# Shaping a helical minibinder against the VbhA antitoxin domain

A single tryptophan stood out in the binding site of this target, an antitoxin VbhA domain-containing protein from Pseudomonadaceae. Around it lay a mostly helical surface of mixed greasy and charged side chains.

Target sequence: MTGTQVRQQLLEAEARTWLRKGYTSPERIEELREFIGKKRGSAAVEQLVEEMRRQWGRRRDWLTPGGDGA

Starting binder, 93 residues: DEEELLKEGSSAKNLYKILKTIANLYSEGLASTVFEARRSGDKKAKRKFKRFNKIRKRFDKLADKIESGEITDPKEIEKALKKILKAIKKAEQ

Folding the sequences together gives this model.
């Protein structure tokens, strides 16, 4: 297990969680930038938003009815 | 199932499963806490949010220790992950 794996798994989990909660529009993403950015800084929040964009594009792999939790 | 994964020990497969499970629990707890704090403005919700932000720092510190070589033993990594899980459960209380 590597430090990159720890960081990437946390980032992926955060991104997917926010997407599941409906943060899929520009307006909602701006809300995220505001309240997450205040605590973690702009670089960290942009990293999260970038990961959310990637995970949204591949949502068929993980966003399924019935909770395929792999 | 979560409970079963945590019982299986420190194999490389189990560490990855443990990490994924804990990362998901953290992320759900954080998101729920942010929602509560924004809706209510309650001091309790703000304190809970601070606790979850501290937990994120534990993930970062663990990653740093693995990268630097300070922690290399899978059993030590598992122990650190289980400590993070305990912190998540405490933060939800």
């Amino acid at each position: 297990m590597t430090g990159t794996q720890v960081r990437q798994q946390l980032l992926e989990a955060e991104a997917r969680t926010w997407l599941r909660k409906g943060y899929t529009s520009p307006e909602r993403i701006e809300e995220l930038r505001e309240f997450i950015g205040k605590k973690r800084g702009s670089a960290a929040v942009e990293q999260l938003v970038e990961e959310m964009r990637r995970q949204w594009g591949r949502r068929r792999d993980w966003l399924t009815p019935g909770g395929d939790g792999a | 199932d979560e409970e079963e994964l945590l019982k299986e020990g420190s194999s490389a497969k189990n560490l990855y499963k443990i990490l994924k499970t804990i990362a998901n629990l953290y992320s759900e707890g954080l998101a729920s806490t942010v929602f509560e704090a924004r809706r209510s403005g309650d001091k309790k919700a703000k304190r809970k949010f601070k606790r979850f932000n501290k937990i994120r720092k534990r993930f970062d510190k663990l990653a740093d220790k693995i990268e630097s070589g300070e922690i290399t033993d899978p059993k030590e990594i598992e122990k650190a992950l289980k400590k993070i899980l305990k912190a998540i459960k405490k933060a939800e209380q």

All structures and binding effects here were model predictions, and experiments might show something different.

The binder's first helix ran from target M1 past L10 and E14 to W18 and F35, while its second met target G3, R7, K39 and R40. Every mutation below was made in the binder. Each variant was built on and compared with the reference, the best design so far, and its mutations were kept only if it became the new reference.

## N24I/S27Y/E28S

N24I/S27Y/E28S was predicted to be strongly deleterious. Binder S27 had nestled against target A13, E14 and T17, and binder E28 had formed a salt bridge with target K21. The variant had no reliable pose, so crowding by the tyrosine was only a plausible explanation.

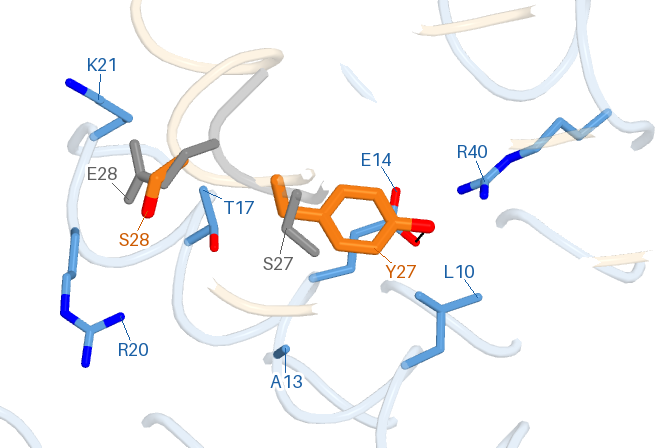
S27Y and E28S near target A13, E14, T17 and K21, with old side chains in gray, new ones in orange and target residues in blue. In every panel, a dashed line is a polar contact in that particular model; a bond that most other predictions lack is treated as absent in the text.

## E28V/N53D

E28V/N53D left predicted affinity about the same. Valine gave up the salt bridge to target K21 and only grazed T17, while aspartate lost a marginal contact with target K39. That salt bridge therefore seemed dispensable.

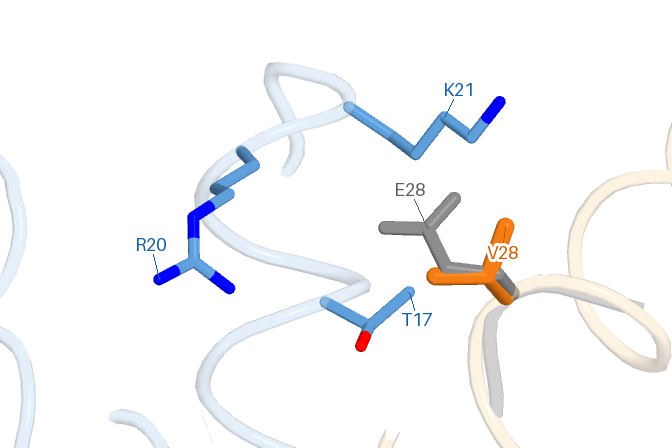
E28V beside target T17, R20 and K21.

## Y16L/S27A

Y16L/S27A was predicted to be neutral. Leucine reached target Q9, whereas the tyrosine had brushed M1 and Q5. Alanine lost serine's hydrogen bond to the backbone of target E14 but still fitted against A13, E14 and T17, suggesting that small size mattered more than the hydroxyl.

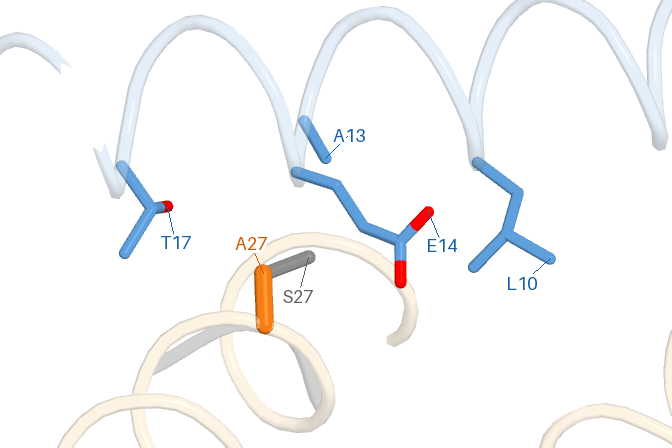
S27A facing target A13, E14 and T17.

## L15P/A63E/I77V

Predicted binding was weaker with L15P/A63E/I77V. Binder A63 had rested on target G3, V6 and R7. Glutamate left G3 and paired with R7, but binder D64 and E67 lost their own salt bridges to that arginine. Valine loosened the contact with target M1, and proline, although it met M1, may have strained the first helix.

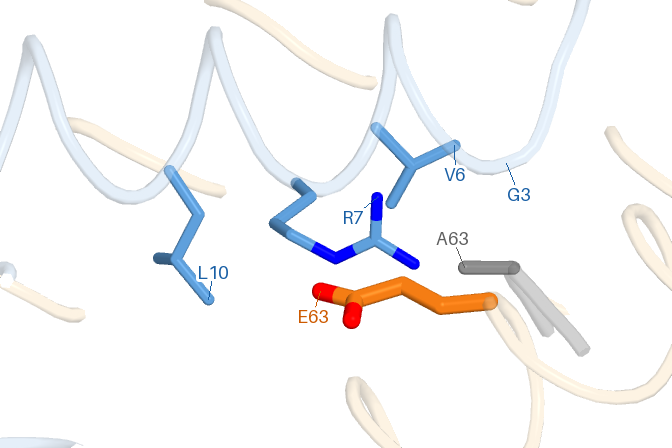
A63E among target G3, V6 and R7.

## A23H/N24M/R56K

A23H/N24M/R56K was much less likely to bind, by the model. Histidine spread from target L10 onto Q9 and A13, perhaps wedging the helices apart, and methionine found no steady partner. Lysine kept the contact with target L10 but lacked the arginine's salt bridge to E14.

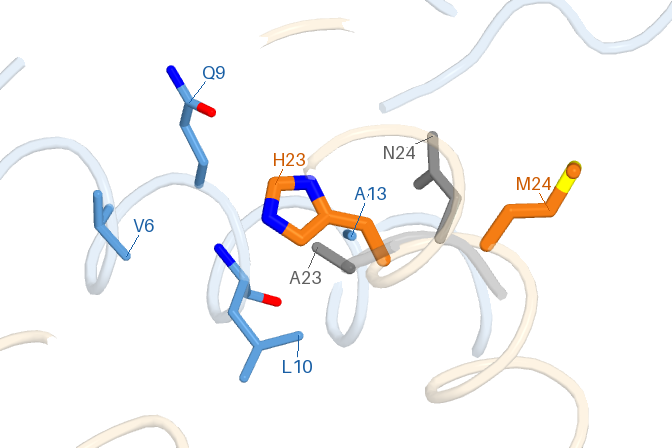
A23H and N24M near target Q9, L10 and A13.

## A31Q/A63K

Predicted affinity fell sharply with A31Q/A63K. Binder A31 had sat against target W18 and K21, and binder A63 against target G3, V6 and R7. No dependable pose emerged. Either long side chain may have lacked room, and lysine would also have brought positive charge toward target R7.

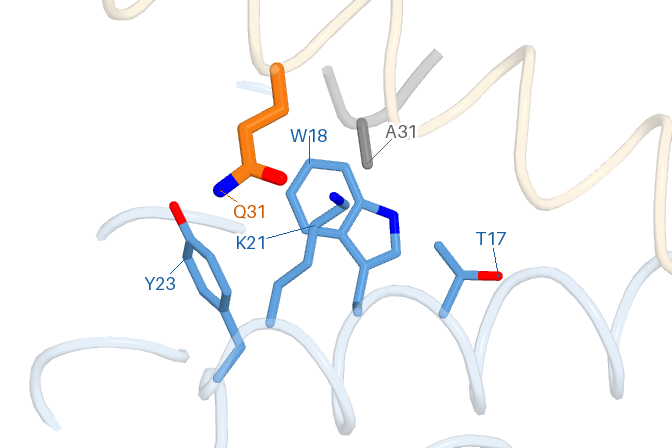
A31Q next to target T17, W18 and K21.

## Y16L/A31L/F59M

Y16L/A31L/F59M was predicted to be deleterious. L16 again reached target Q9, and M59 preserved the contact with target L10. L31 added target T17 to its neighbors, but binder V34 came off target W18 and binder E28 lost target T17 and K21. Even a hydrophobic residue seemed to displace its neighbors when larger than alanine.

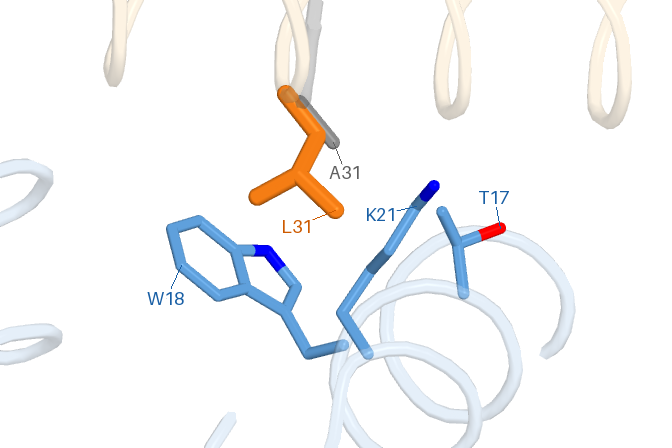
A31L against target T17, W18 and K21.

## Y16K/R38M/D60F

Y16K/R38M/D60F was predicted to be beneficial and became the reference. Methionine traded a salt bridge with target E31 for packing across Y23, E31 and F35. Phenylalanine covered target R7 and L10, where aspartate had hardly reached R7, and K16 remained peripheral. Binder Y26 gained a hydrogen bond to target E14 as binder R56 lost its salt bridge there. Added hydrophobic burial probably helped, though no mutation was tested alone.

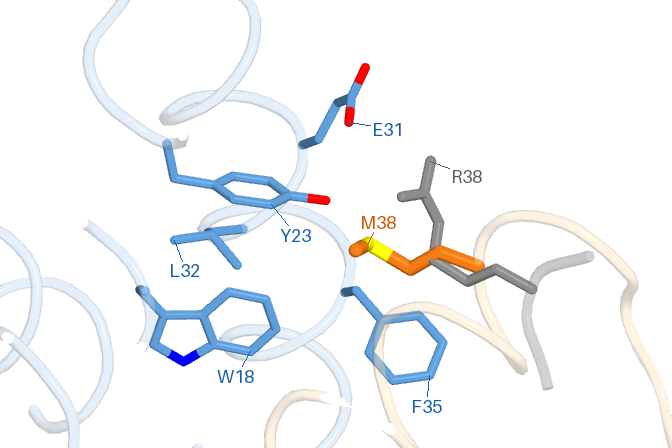
R38M near target Y23, E31 and F35.

## A31D/N53Y

With A31D/N53Y, predicted binding was far weaker. Aspartate touched target T17 and K21 but lost W18, whose ring would make a poor neighbor for a carboxylate. Tyrosine hydrogen-bonded to the backbone of target K39, yet binder A23 slipped off target L10, hinting at a wider shift.

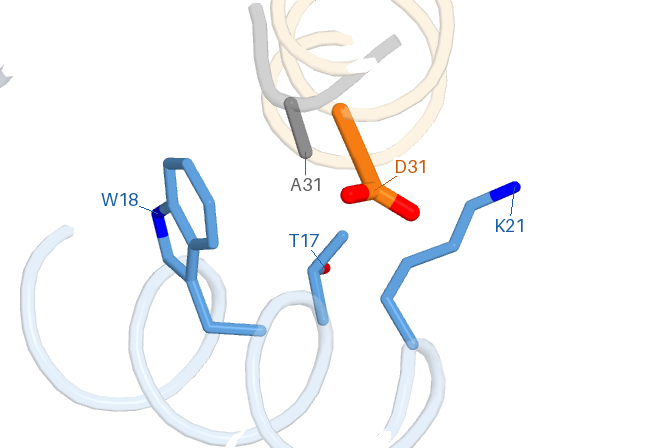
A31D beside target T17, W18 and K21.

## F35H/A63L

F35H/A63L proved strongly deleterious in the prediction. Histidine, like the phenylalanine before it, only skimmed target W18 and Y23. Leucine kept target V6 and R7 but lost G3, and binder L19 and K20 left target Q9. Glycine lets a partner helix come very close, an approach that leucine may have blocked.

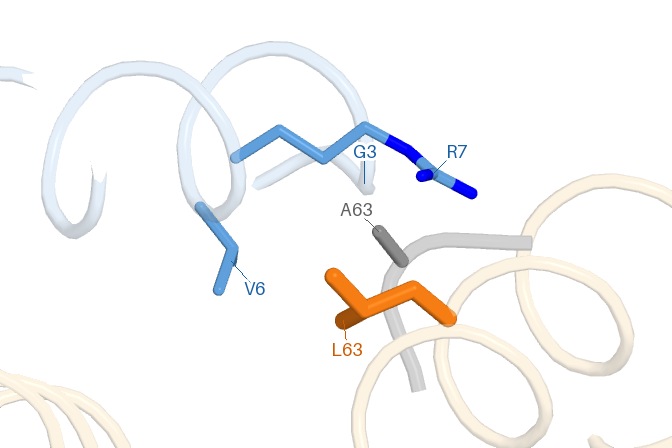
A63L facing target G3, V6 and R7.

## L19F/L30R

Predicted affinity was much lower for L19F/L30R. Phenylalanine added target L10 to leucine's contacts with M1, V6 and Q9, and arginine turned packing on target E14 into a salt bridge. However, binder A23 lost target Q9 and L10, so the larger residues may have disturbed a close fit.

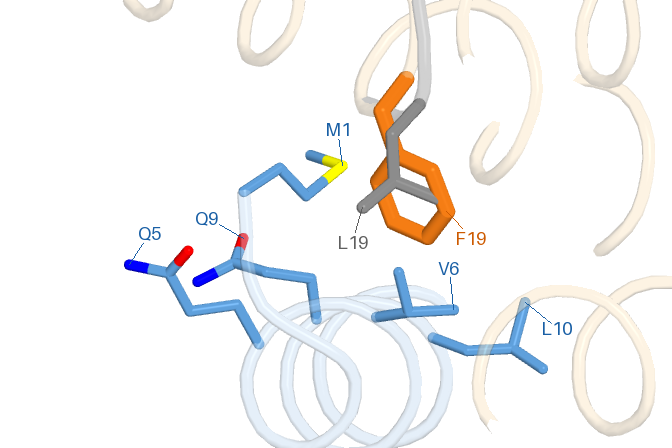
L19F among target M1, V6, Q9 and L10.

## L19A/R56Q

By the model, L19A/R56Q was less likely to bind. Alanine retained target M1 but no longer reached V6 or Q9. Glutamine replaced a like-charge encounter with target R40 by a hydrogen bond, which looked favorable in itself. The space vacated by leucine was thus the likelier cost.

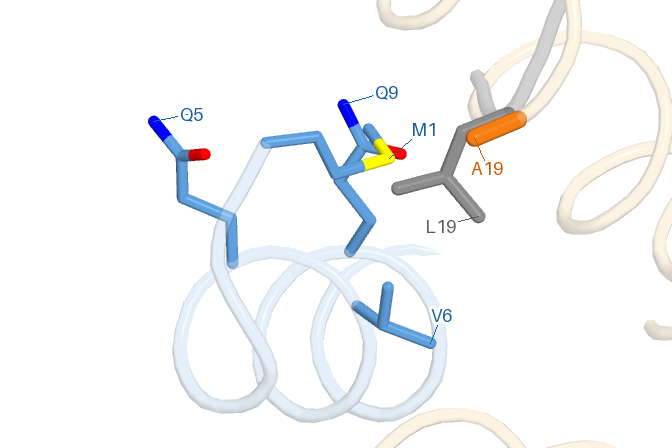
L19A near target M1, V6 and Q9.

## K20S/A23R/E28I

K20S/A23R/E28I made predicted binding much weaker. Serine lost lysine's contacts with target Q9 and D68, and isoleucine made no lasting contact. Arginine bonded to target Q9 and E12 but abandoned L10 and approached the positive R16. Binder Y26 also lost its hydrogen bonds to target E14 and R40. As with histidine, bulk at binder position 23 seemed poorly accommodated.

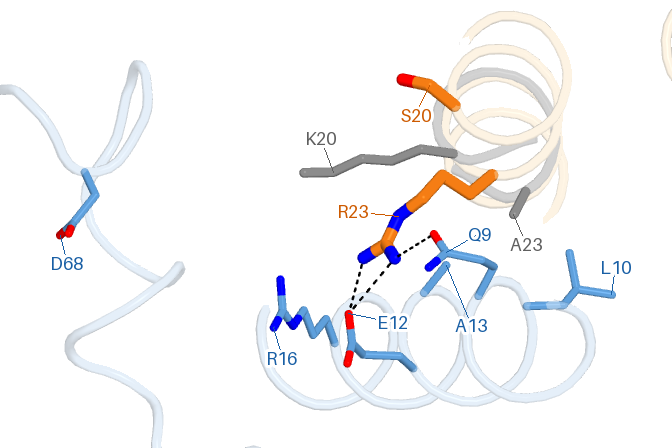
A23R and K20S near target Q9, L10, E12, R16 and D68.

## A31Q/F49D/F59D

A31Q/F49D/F59D was predicted to be highly deleterious. Glutamine again enlarged binder position 31, adding target T17. D49 paired with target K39 but gave up the ring's packing on target F35, and D59 put a charge against target L10. Burying a carboxylate beside leucine costs hydration, which may have contributed.

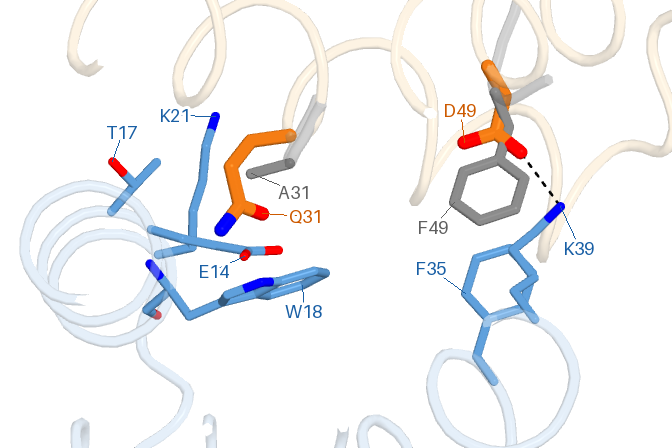
A31Q and F49D with target T17, W18, K21, F35 and K39.

## L15F/L19A/E67Q

Predicted affinity dropped steeply for L15F/L19A/E67Q. F15 still met target M1, but A19 only grazed M1 and Q9, and binder I77 lost that methionine. Glutamine exchanged the salt bridge with target R7 for hydrogen bonds to G3 and T4. These apparently could not offset the lost packing and charge pairing.

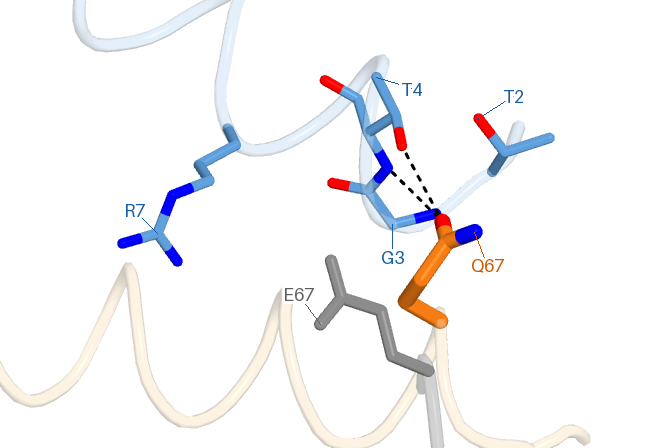
E67Q beside target G3, T4 and R7.

## F49Y/D64N/E67D

F49Y/D64N/E67D left predicted binding essentially unchanged. Tyrosine maintained the packing on target F35 and K39. Asparagine hydrogen-bonded to target R7 in place of a salt bridge, while D67 stayed paired with it. Keeping an aromatic ring and a nearby acid seemed sufficient.

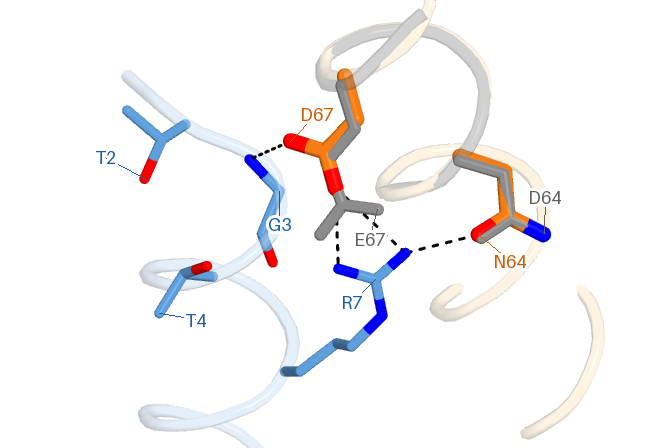
E67D and D64N near target G3 and R7.

## S27E/R39M/D64E

The model made S27E/R39M/D64E far less likely to bind. E27 formed salt bridges with target R16 and R20 but lost contact with E14, while binder A23 left target L10. E64 hardly reached target R7, and binder position 39 stayed off the interface. The new charge pairs may have come at the expense of close helix packing.

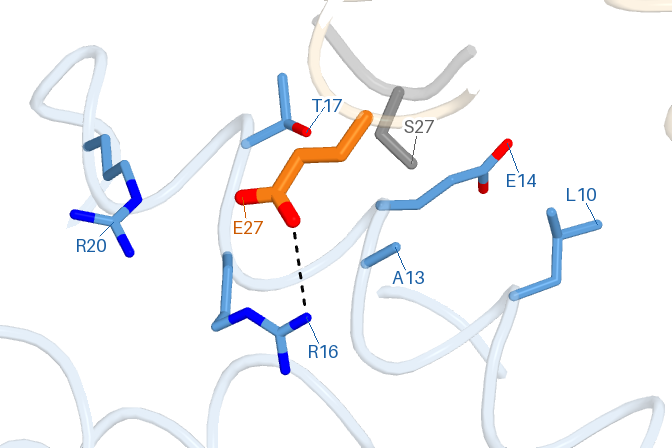
S27E among target E14, R16, T17 and R20.

## N24Y/R56N/A63N

N24Y/R56N/A63N gave a much lower predicted affinity. Tyrosine lay on target A13 and R16, N56 withdrew to a faint contact with target R40, and N63 kept alanine's neighbors. Binder A23, L30 and V34 lost target L10, E14 and I36, respectively. The contacts did not reveal which mutation was responsible.

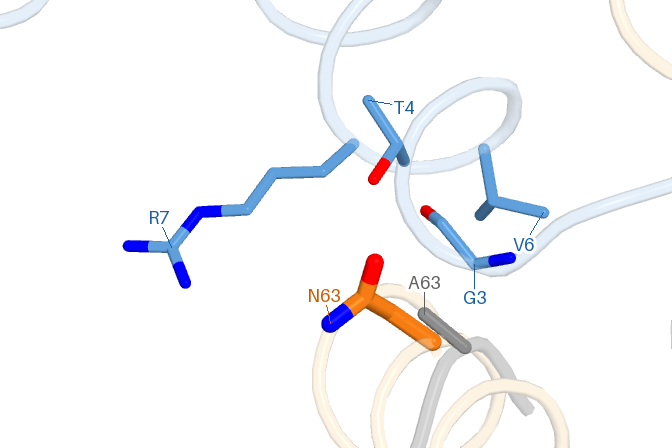
A63N against target G3, V6 and R7.

## S27A/F35I

Predicted binding was stronger with S27A/F35I, and both mutations were kept. Alanine again fitted target A13, E14 and T17 without the hydrogen bond. Isoleucine settled against target W18, K21 and Y23, where phenylalanine had only brushed the aromatic rings. The earlier neutral variant containing S27A pointed toward F35I as the source of the gain, though neither was isolated.

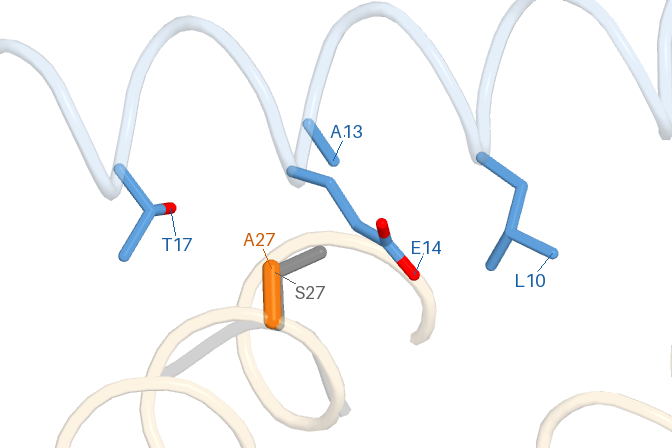
S27A with target L10, A13, E14 and T17.

## The final design

The best design carried Y16K/S27A/F35I/R38M/D60F. It had a confidently modelled interface and was predicted to bind far better than the start.

Final sequence: DEEELLKEGSSAKNLKKILKTIANLYAEGLASTVIEAMRSGDKKAKRKFKRFNKIRKRFFKLADKIESGEITDPKEIEKALKKILKAIKKAEQ

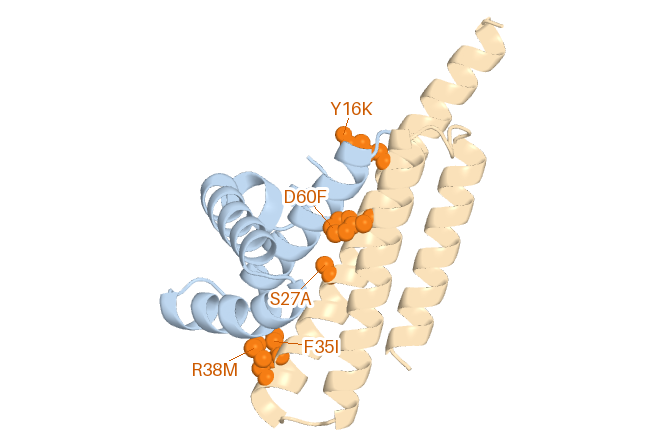
The whole final complex, with the target in pale blue, the binder in pale orange and side chains that differ from the start as orange spheres.

## What this target wanted from a binder

The predictions favored small residues where the helices came closest: binder A23 against target Q9 and L10, binder A27 or S27 against target A13, E14 and T17, binder A31 against target W18, and binder A63 over target G3, V6 and R7. Every variant that enlarged one of these positions fared worse, although each also carried other mutations.

Around those positions, they favored fitted hydrophobic side chains. Binder L19 suited target M1, V6 and Q9 better than alanine or phenylalanine appeared to. Binder F59 and F60 covered target L10, and binder V34, I35 and M38 shared the patch formed by target W18, Y23 and F35. Either phenylalanine or tyrosine served at binder position 49, against target F35 and K39.

Among polar contacts, the favored designs kept an acid at binder position 67 for target R7, and the best had binder Y26 hydrogen-bonded to target E14 and R40. Binder N24 and R56 were never replaced without a predicted loss, for reasons that remained unclear. Overall, the predictions argued against bulk at the close approaches, carboxylates on hydrophobic patches, and salt bridges gained at the cost of packing.